Supplementary Note: Residue-level effects of sequence edits in a nanobody directed at a RidA family protein

The surface addressed here is a set of loops, mostly small or nonpolar, with exposed backbone polar groups and few charged side chains. A binder must cover the greasy patches, satisfy the backbone and place any charge precisely. The target is a bacterial RidA family protein, possibly one domain of a longer sequence; the binder is a nanobody. Everything below, structures and outcomes alike, is computed, and no assay has tested it. Numbering is sequential along each chain, not an antibody scheme.

Target sequence: MAIEKQVVRYGPMEQFIPEGVRSGDLLTLSGQVSLDASGAVVGEDDIAAQVVQAYKNVKEVLSHFDATMDNIVDEMWLVTDISNVMASMGTVWPLRAEAYGVANPDVSQTLVQVGGLAMPGLMIEVKCIARV

Starting binder sequence: QVQLVESGGGLVQPGGRLRLSCAASGFIFRVWNMQWYRQSPGTERELVAAISGLLGLTDYGDSVKGRFTISRDNAKTTVYLEMNSLKPEDTATYYCSARRRGVDYWGRGTQVTVSS

Modelled complex:
Amino acid sequence: MAIEKQVVRYGPMEQFIPEGVRSGDLLTLSGQVSLDASGAVVGEDDIAAQVVQAYKNVKEVLSHFDATMDNIVDEMWLVTDISNVMASMGTVWPLRAEAYGVANPDVSQTLVQVGGLAMPGLMIEVKCIARV
Amino acid sequence: QVQLVESGGGLVQPGGRLRLSCAASGFIFRVWNMQWYRQSPGTERELVAAISGLLGLTDYGDSVKGRFTISRDNAKTTVYLEMNSLKPEDTATYYCSARRRGVDYWGRGTQVTVSS
Repeated sequence: MAIEKQVVRYGPMEQFIPEGVRSGDLLTLSGQVSLDASGAVVGEDDIAAQVVQAYKNVKEVLSHFDATMDNIVDEMWLVTDISNVMASMGTVWPLRAEAYGVANPDVSQTLVQVGGLAMPGLMIEVKCIARV
Repeated sequence: QVQLVESGGGLVQPGGRLRLSCAASGFIFRVWNMQWYRQSPGTERELVAAISGLLGLTDYGDSVKGRFTISRDNAKTTVYLEMNSLKPEDTATYYCSARRRGVDYWGRGTQVTVSS
């Protein structure tokens, strides 16, 4: 039996890849990066600015499903320079907490270094799975 | 302001080839989806080819698969359509389109006529 899916499409590859897919109570989001609504990289060489923008974009996808950060159960941080991220944790980890609105969100987490992201200047991609 | 200017249309014999160009300006080209559509009189516009922002993923209408190739040059902010093995049924006005966040923008079109 085919699984019924509700999709939202508005990203840089929207004809090919939706920003979010809901099937029943499962909602998966395409990875979000530090691009604003115009398509510009926000915060080149500034991991803190990129974390803020990436979560702003996560919240935008969630809003199309009447969901919030409270619905996220899993996240993955795909970073281009894990040493830089680790050195910046005193700054970026509180910014992550601010995005969730709680000090220690109940979200499973992966942090991994990758060889690159889709566009020069991107330092982090945040991949999320939610329950709705 | 989004601007899309098509060129390269013309009259060609069946079996011939043409290359269409679409010069784009007024937006961050690399992250926008680009398309070619065509329309013959009395018909609806139909998708010919599409190329995504970022990864450059491509798709084609069934009637042009294997004959037409879409490509983009991010440095020149230009989209191309290479048209080979042209047939009389390819005769149409060809429109460049740009798409971002669910909004489509259109060029004025260029005429392609395939006739003996």

The target site comprises Gly11 to Ile17, Leu35, Ala37 to Ala40, Ala118 and Met119. In the starting model, binder CDR1 lies near Gly39 and Met119, CDR2 covers Met13 and Phe16, and CDR3 brings arginines to Glu14 and Glu60. Each variant below is built on the running best, which at first is the starting design.

1. Entry note: the Ile28Thr/Arg30Pro/Asn33Ser/Arg100Leu variant of this binder is predicted to bind the target less tightly than the running best, which stands. In the running best, Ile28 packs against target Gly39 and Ala40, while the Arg30 and Asn33 side chains hydrogen-bond to backbone at Ala118 and at Gly11 and Pro12. Arg100 makes only glancing contact. The variant's interface is not modelled confidently. Proline has no side-chain hydrogen-bonding group, so loss of the Arg30 link may contribute.

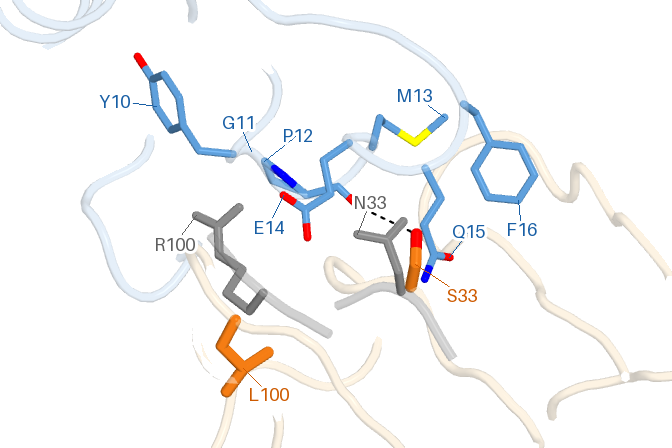
Close-up of Asn33Ser and Arg100Leu, with the old side chains gray, the new ones orange and target residues including Gly11, Pro12 and Glu14 blue. Dashes in these pictures mark polar contacts in a single prediction; the text counts only contacts that most of the models share.

2. Introduced into this binder, Val31Thr/Ser52Thr/Arg100Lys is a large predicted setback for binding, and the running best is kept. Val31 (CDR1) packs against target Gly39 and Met119, Ser52 (CDR2) against Met13 and Phe16, and Arg100 (CDR3) grazes the target. No reliable pose emerges for the replacements. All three edits are chemically mild, and the contacts do not explain so large a loss.

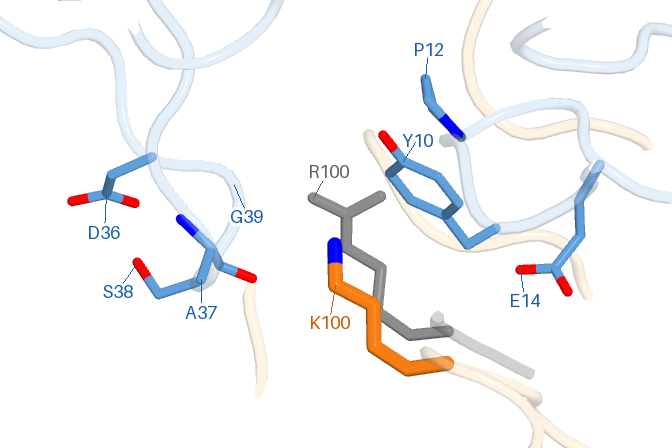
Close-up of Arg100Lys, laid onto the earlier design's pose, with target residues including Glu14, Asp36 and Ser38.

3. Re: Val31Arg/Leu54Val/Arg100His on this binder, the prediction is that it binds the target much more loosely; the running best does not change. Val31 sits on target Gly39 and Met119, and Leu54 (CDR2) on Pro12, Met13 and Met119. The variant's own contacts cannot be read with confidence. A plausible reason is that Arg31 brings charge and bulk to a spot where a small nonpolar side chain had packed.

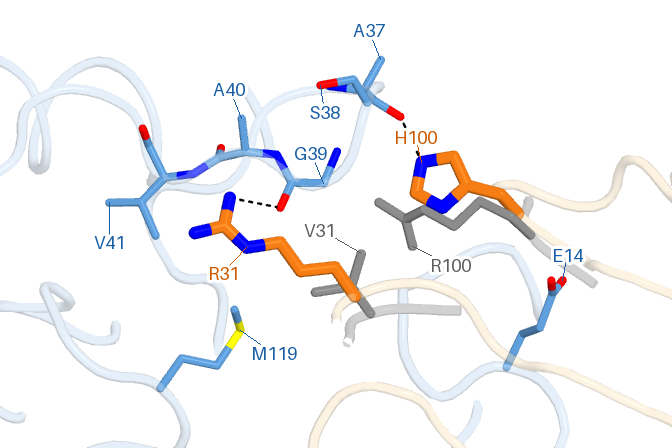
Close-up of Val31Arg and Arg100His, with target residues including Gly39, Ala40 and Met119.

4. Put simply, Ile51Arg/Arg101Gln is predicted to make this binder stick to the target far less tightly, so the running best remains. Ile51 (CDR2) only brushes target Phe16. Arg101 (CDR3) does more: its side chain forms a salt bridge with Glu60, its backbone hydrogen-bonds to Tyr10 and Glu14, and it packs against Tyr10 and Ala37. The variant's pose is uncertain, but neutral glutamine cannot form that salt bridge, which may be part of the cost.

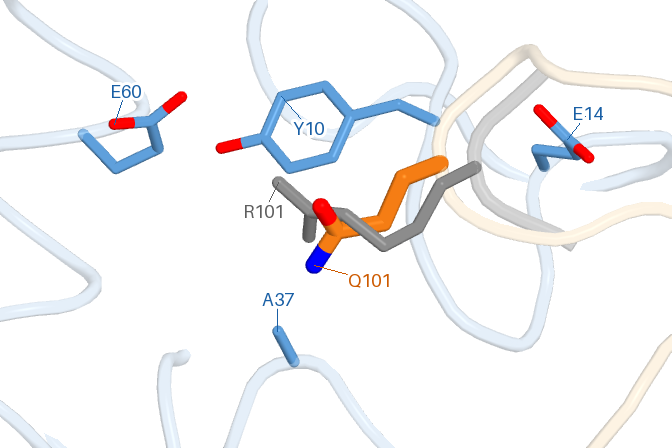
Close-up of Arg101Gln, with target residues Tyr10, Glu14, Ala37 and Glu60.

5. Entry note: the Ala50Met/Ile51Arg/Arg100Pro/Asp104Asn variant of this binder is predicted to bind the target more tightly than the running best, and replaces it. Ala50 (CDR2) hardly meets target Gln15 and Phe16; Met50 packs against both. Arg51, Pro100 and Asn104 have no steady contact. Unedited Trp32 gains packing on Gly11 and Pro12 and a hydrogen bond to Ser38 backbone, while Arg30, Gly53 and Leu54 each give up a contact. The longer nonpolar side chain of Met50 probably helps, though the four edits are not separated.

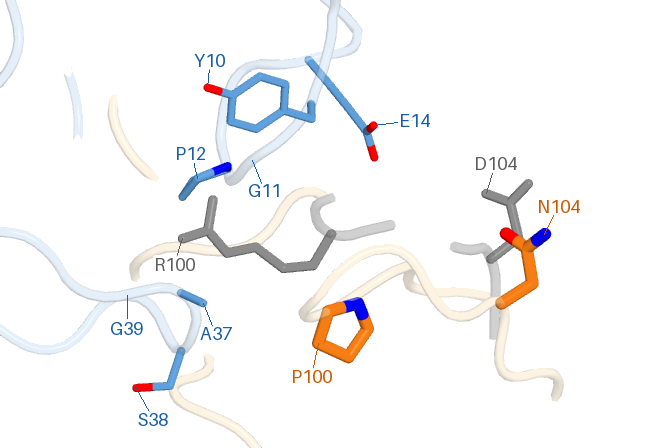
Close-up of Arg100Pro and Asp104Asn, with target residues including Pro12, Glu14 and Ser38.

6. Introduced into this binder, Ile28His/Arg30Leu/Met50Arg is a large predicted setback for binding, and the running best is retained. Ile28 packs against target Gly39 and Ala40, Arg30 lies at the edge of Met119, and Met50 covers Gln15 and Phe16. The replacements have no dependable pose. One likely factor is Arg50, which puts a charge where a nonpolar side chain had met Phe16.

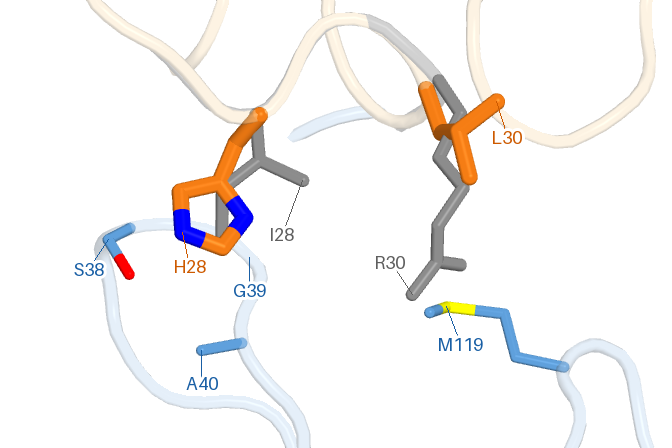
Close-up of Ile28His and Arg30Leu, laid onto the earlier design's pose, with target residues Ser38, Gly39, Ala40 and Met119.

7. Re: Ile28Thr/Met50Ala/Leu55Phe/Pro100Trp on this binder, the prediction is that it binds the target more loosely; the running best stays. Trp100 gains packing on target Gly11, Pro12, Ser38 and Gly39, with a hydrogen bond to Ala37 backbone. Thr28 trades its packing for a hydrogen bond to Ser38 backbone, and Phe55 adds Ala118 to Met13. Against this, Ala50 no longer covers Phe16 and Trp32 loses its packing. The new tryptophan's contacts apparently do not repay those losses.

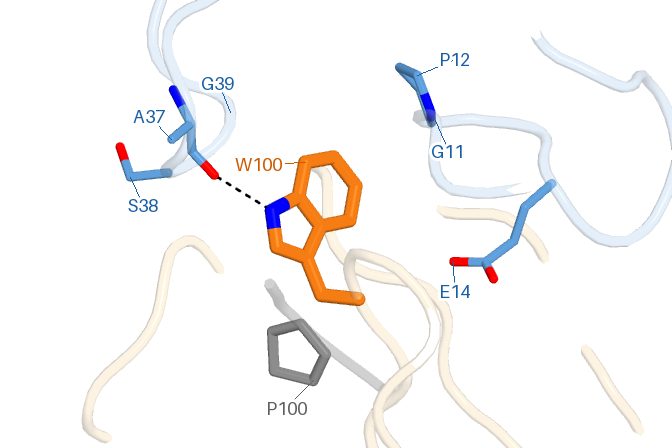
Close-up of Pro100Trp, with target residues including Gly11, Pro12, Ala37 and Gly39.

8. Put simply, Arg30Tyr/Leu54Val/Leu55Arg/Arg99Leu is predicted to make this binder stick to the target far less tightly, and the running best is unchanged. Leu54 packs against target Met13 and Met119, Leu55 against Met13, and Arg99 (CDR3) pairs with Glu14 in a salt bridge. The variant has no trustworthy interface to compare. Uncharged Leu99 cannot keep the salt bridge, a probable contributor among four simultaneous edits.

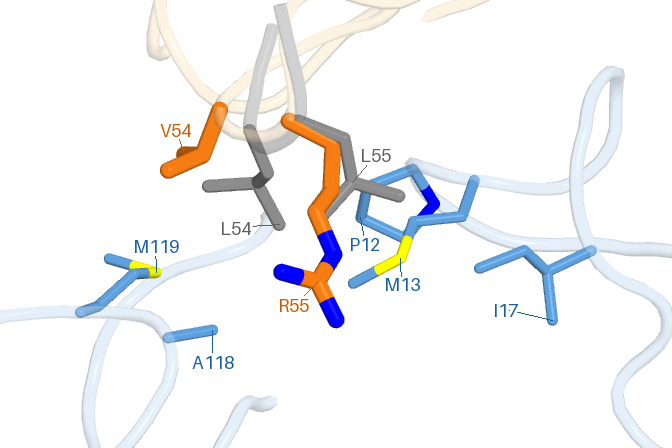
Close-up of Leu54Val and Leu55Arg, laid onto the earlier design's pose, with target residues including Met13, Ile17 and Met119.

9. Entry note: the Val31Thr/Leu54Ile variant of this binder is predicted to bind the target more tightly than the running best, and becomes the new one. Val31 packs against target Gly39 and Met119; Thr31 packs against Pro12 and Gly39 and its side chain hydrogen-bonds to Gly39 backbone. Ile54 keeps Met13 and Met119 and adds Pro12. Threonine's ability to pair with backbone while still packing may favor it, but Ile54 arrives alongside.

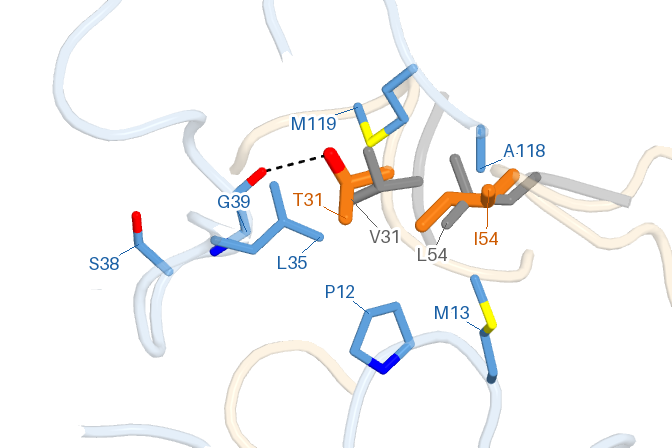
Close-up of Val31Thr and Leu54Ile, with target residues including Pro12, Met13, Gly39 and Met119.

10. Introduced into this binder, Ser52Gly/Arg99Ser/Arg101Tyr is a large predicted setback for binding, and the running best is kept. Ser52 packs against target Phe16, Arg99 holds its salt bridge with Glu14, and Arg101 now packs against Ala37 and Ser38. The edited residues settle into no clear pose. Ser99 has no charge to offer Glu14, which may account for part of the loss.

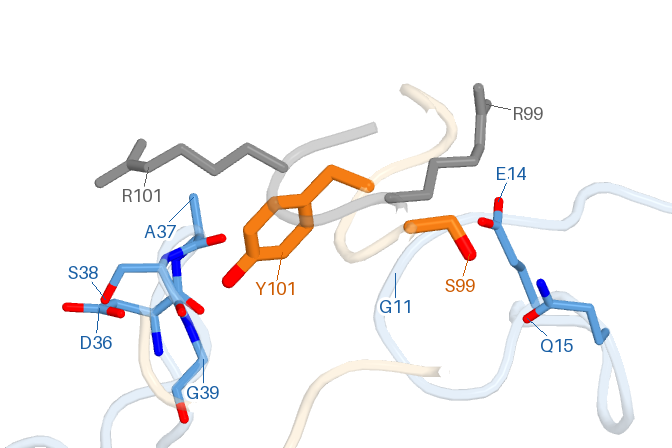
Close-up of Arg99Ser and Arg101Tyr, laid onto the earlier design's pose, with target residues including Glu14, Ala37 and Ser38.

11. Re: Thr31Met/Ser52Gln/Leu55Lys on this binder, the prediction is that it binds the target much more loosely; the running best holds. Thr31 has its hydrogen bond to target Gly39 backbone, Ser52 meets Phe16, and Leu55 packs among Met13, Phe16 and Ile17. The variant's contacts are unresolved. Lys55 would set a charge among those nonpolar side chains, a likely penalty.

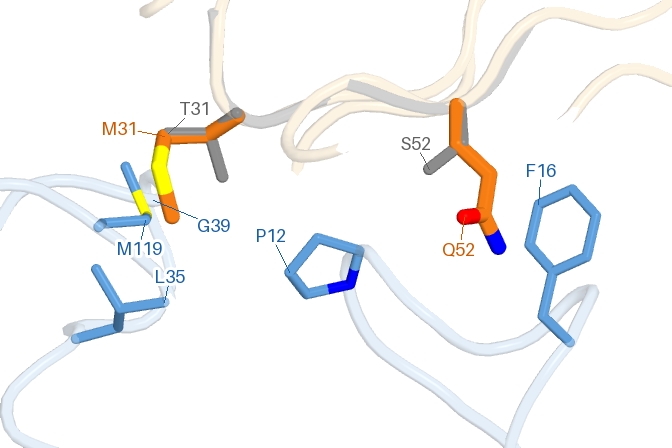
Close-up of Thr31Met and Ser52Gln, laid onto the earlier design's pose, with target residues including Phe16, Gly39 and Met119.

12. Put simply, Leu55Tyr/Arg99Ser is predicted to make this binder stick to the target far less tightly, and the running best is untouched. Leu55 packs against target Met13, Phe16 and Ile17, and Arg99 forms the salt bridge with Glu14. Neither replacement has a confident placement. Losing the charge opposite Glu14 is again a reasonable suspect, though Tyr55 could share the blame.

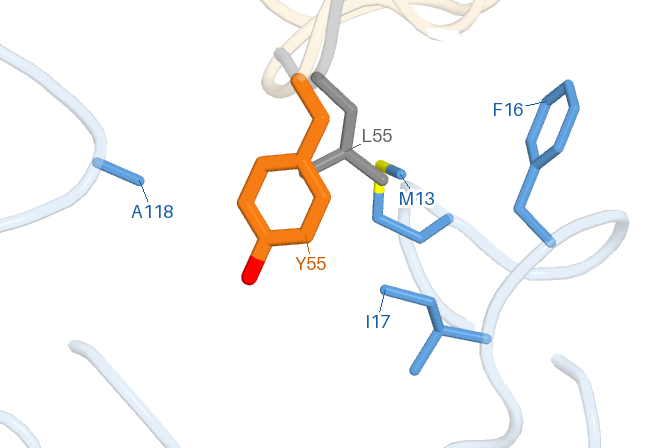
Close-up of Leu55Tyr, with target residues Met13, Phe16, Ile17 and Ala118.

13. Entry note: the Ile28Met/Ser52Ala/Leu55Phe variant of this binder is predicted to bind the target less tightly than the running best, which stands. Met28 still packs against target Gly39 and Ala40, and Ala52 against Phe16. Phe55 keeps Met13 and Ile17 but exchanges Phe16 for Ala118, and unedited Met50 loses Gln15. These small shifts only partly explain the result.

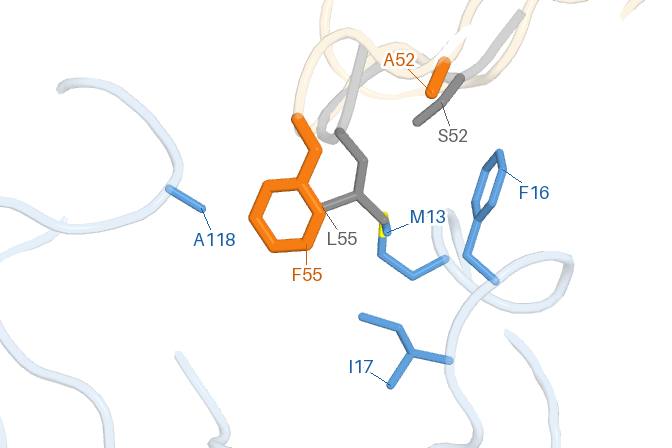
Close-up of Ser52Ala and Leu55Phe, with target residues Met13, Phe16, Ile17 and Ala118.

14. Introduced into this binder, Asn33Thr/Ile54Leu/Arg101Gln is a large predicted improvement for binding and becomes the running best. Thr33 keeps the hydrogen bonds to target Pro12 backbone and to Gln15, and adds packing on Gln15. Leu54 retains Met13 and Met119 but drops Pro12; Gln101 packs on Ala37 and Ser38 as Arg101 did. Ser52 and Leu57 both gain Met13, while Trp32 and Leu55 lose some packing. Threonine's methyl group may help at position 33, but the contacts do not explain so large a gain.

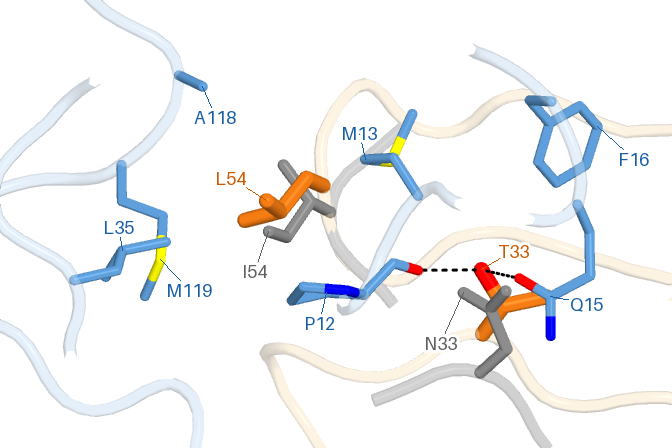
Close-up of Asn33Thr and Ile54Leu, with target residues including Pro12, Met13, Gln15 and Met119.

15. Re: Thr31Ser/Met50Phe on this binder, the prediction is that it binds the target much more loosely; the running best is kept. Ser31 preserves the hydrogen bond to target Gly39 backbone and the packing there, but loses Pro12. Phe50 still packs against Gln15 and Phe16, as Met50 does. Serine lacks threonine's methyl group, which may explain the lost packing, though hardly the size of the drop.

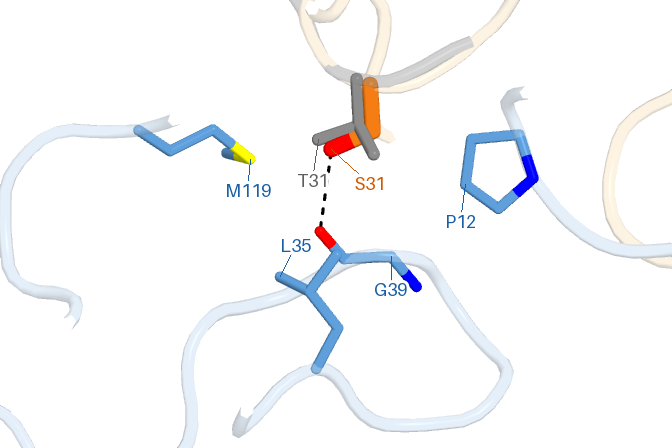
Close-up of Thr31Ser, with target residues Pro12, Leu35, Gly39 and Met119.

The overall best is therefore the Asn33Thr/Ile54Leu/Arg101Gln variant, with the edits carried into it. It is predicted to bind far more tightly than the starting design, through a confidently modelled interface.

Final binder sequence: QVQLVESGGGLVQPGGRLRLSCAASGFIFRTWTMQWYRQSPGTERELVAMRSGLLGLTDYGDSVKGRFTISRDNAKTTVYLEMNSLKPEDTATYYCSARPQGVNYWGRGTQVTVSS

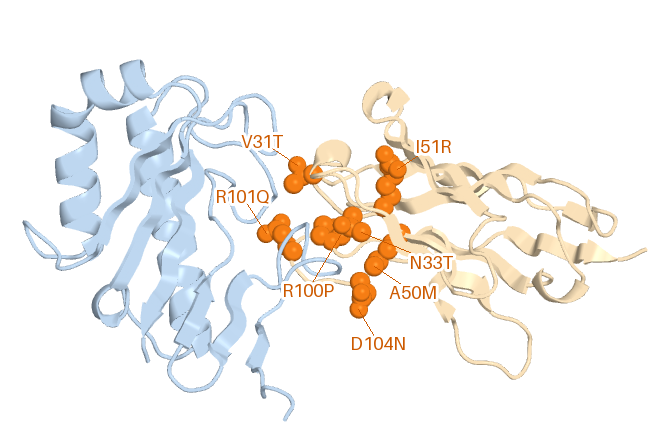
The whole final complex, with the target pale blue, the binder pale orange and the side chains that differ from the start shown as orange spheres.

What this target wants from a binder, as the predictions have it, is nonpolar cover over Met13, Phe16 and Met119, side chains that pair with loop backbone, and one well-placed positive charge. In CDR1, they favor threonine at 31 and 33, which combines backbone hydrogen bonds with packing, and Trp32 across Gly11, Pro12 and Ser38. Threonine at 31 also appears in an early unsuccessful combination, so its benefit depends on context. Ile28 and Arg30 are best left alone, since every set of edits that changes them scores worse.

In CDR2, the predictions favor methionine at 50 and leucine at 54, 55 and 57. Arginine at 50, and arginine or lysine at 55, appear only in much weaker variants, as does valine at 54; aromatic replacements at 50 and 55 fare no better. Ser52 also resists every replacement tried, always in company.

In CDR3, Arg99 should stay to face Glu14. Position 101 depends on its surroundings: glutamine accompanies a large loss when arginine pairs with Glu60, and a large gain once that pairing is absent. Proline at 100 suits the best design without touching the target steadily, and a tryptophan there adds contacts without a predicted benefit. Because most edits are tested together, these preferences are guides to the next design rather than isolated effects.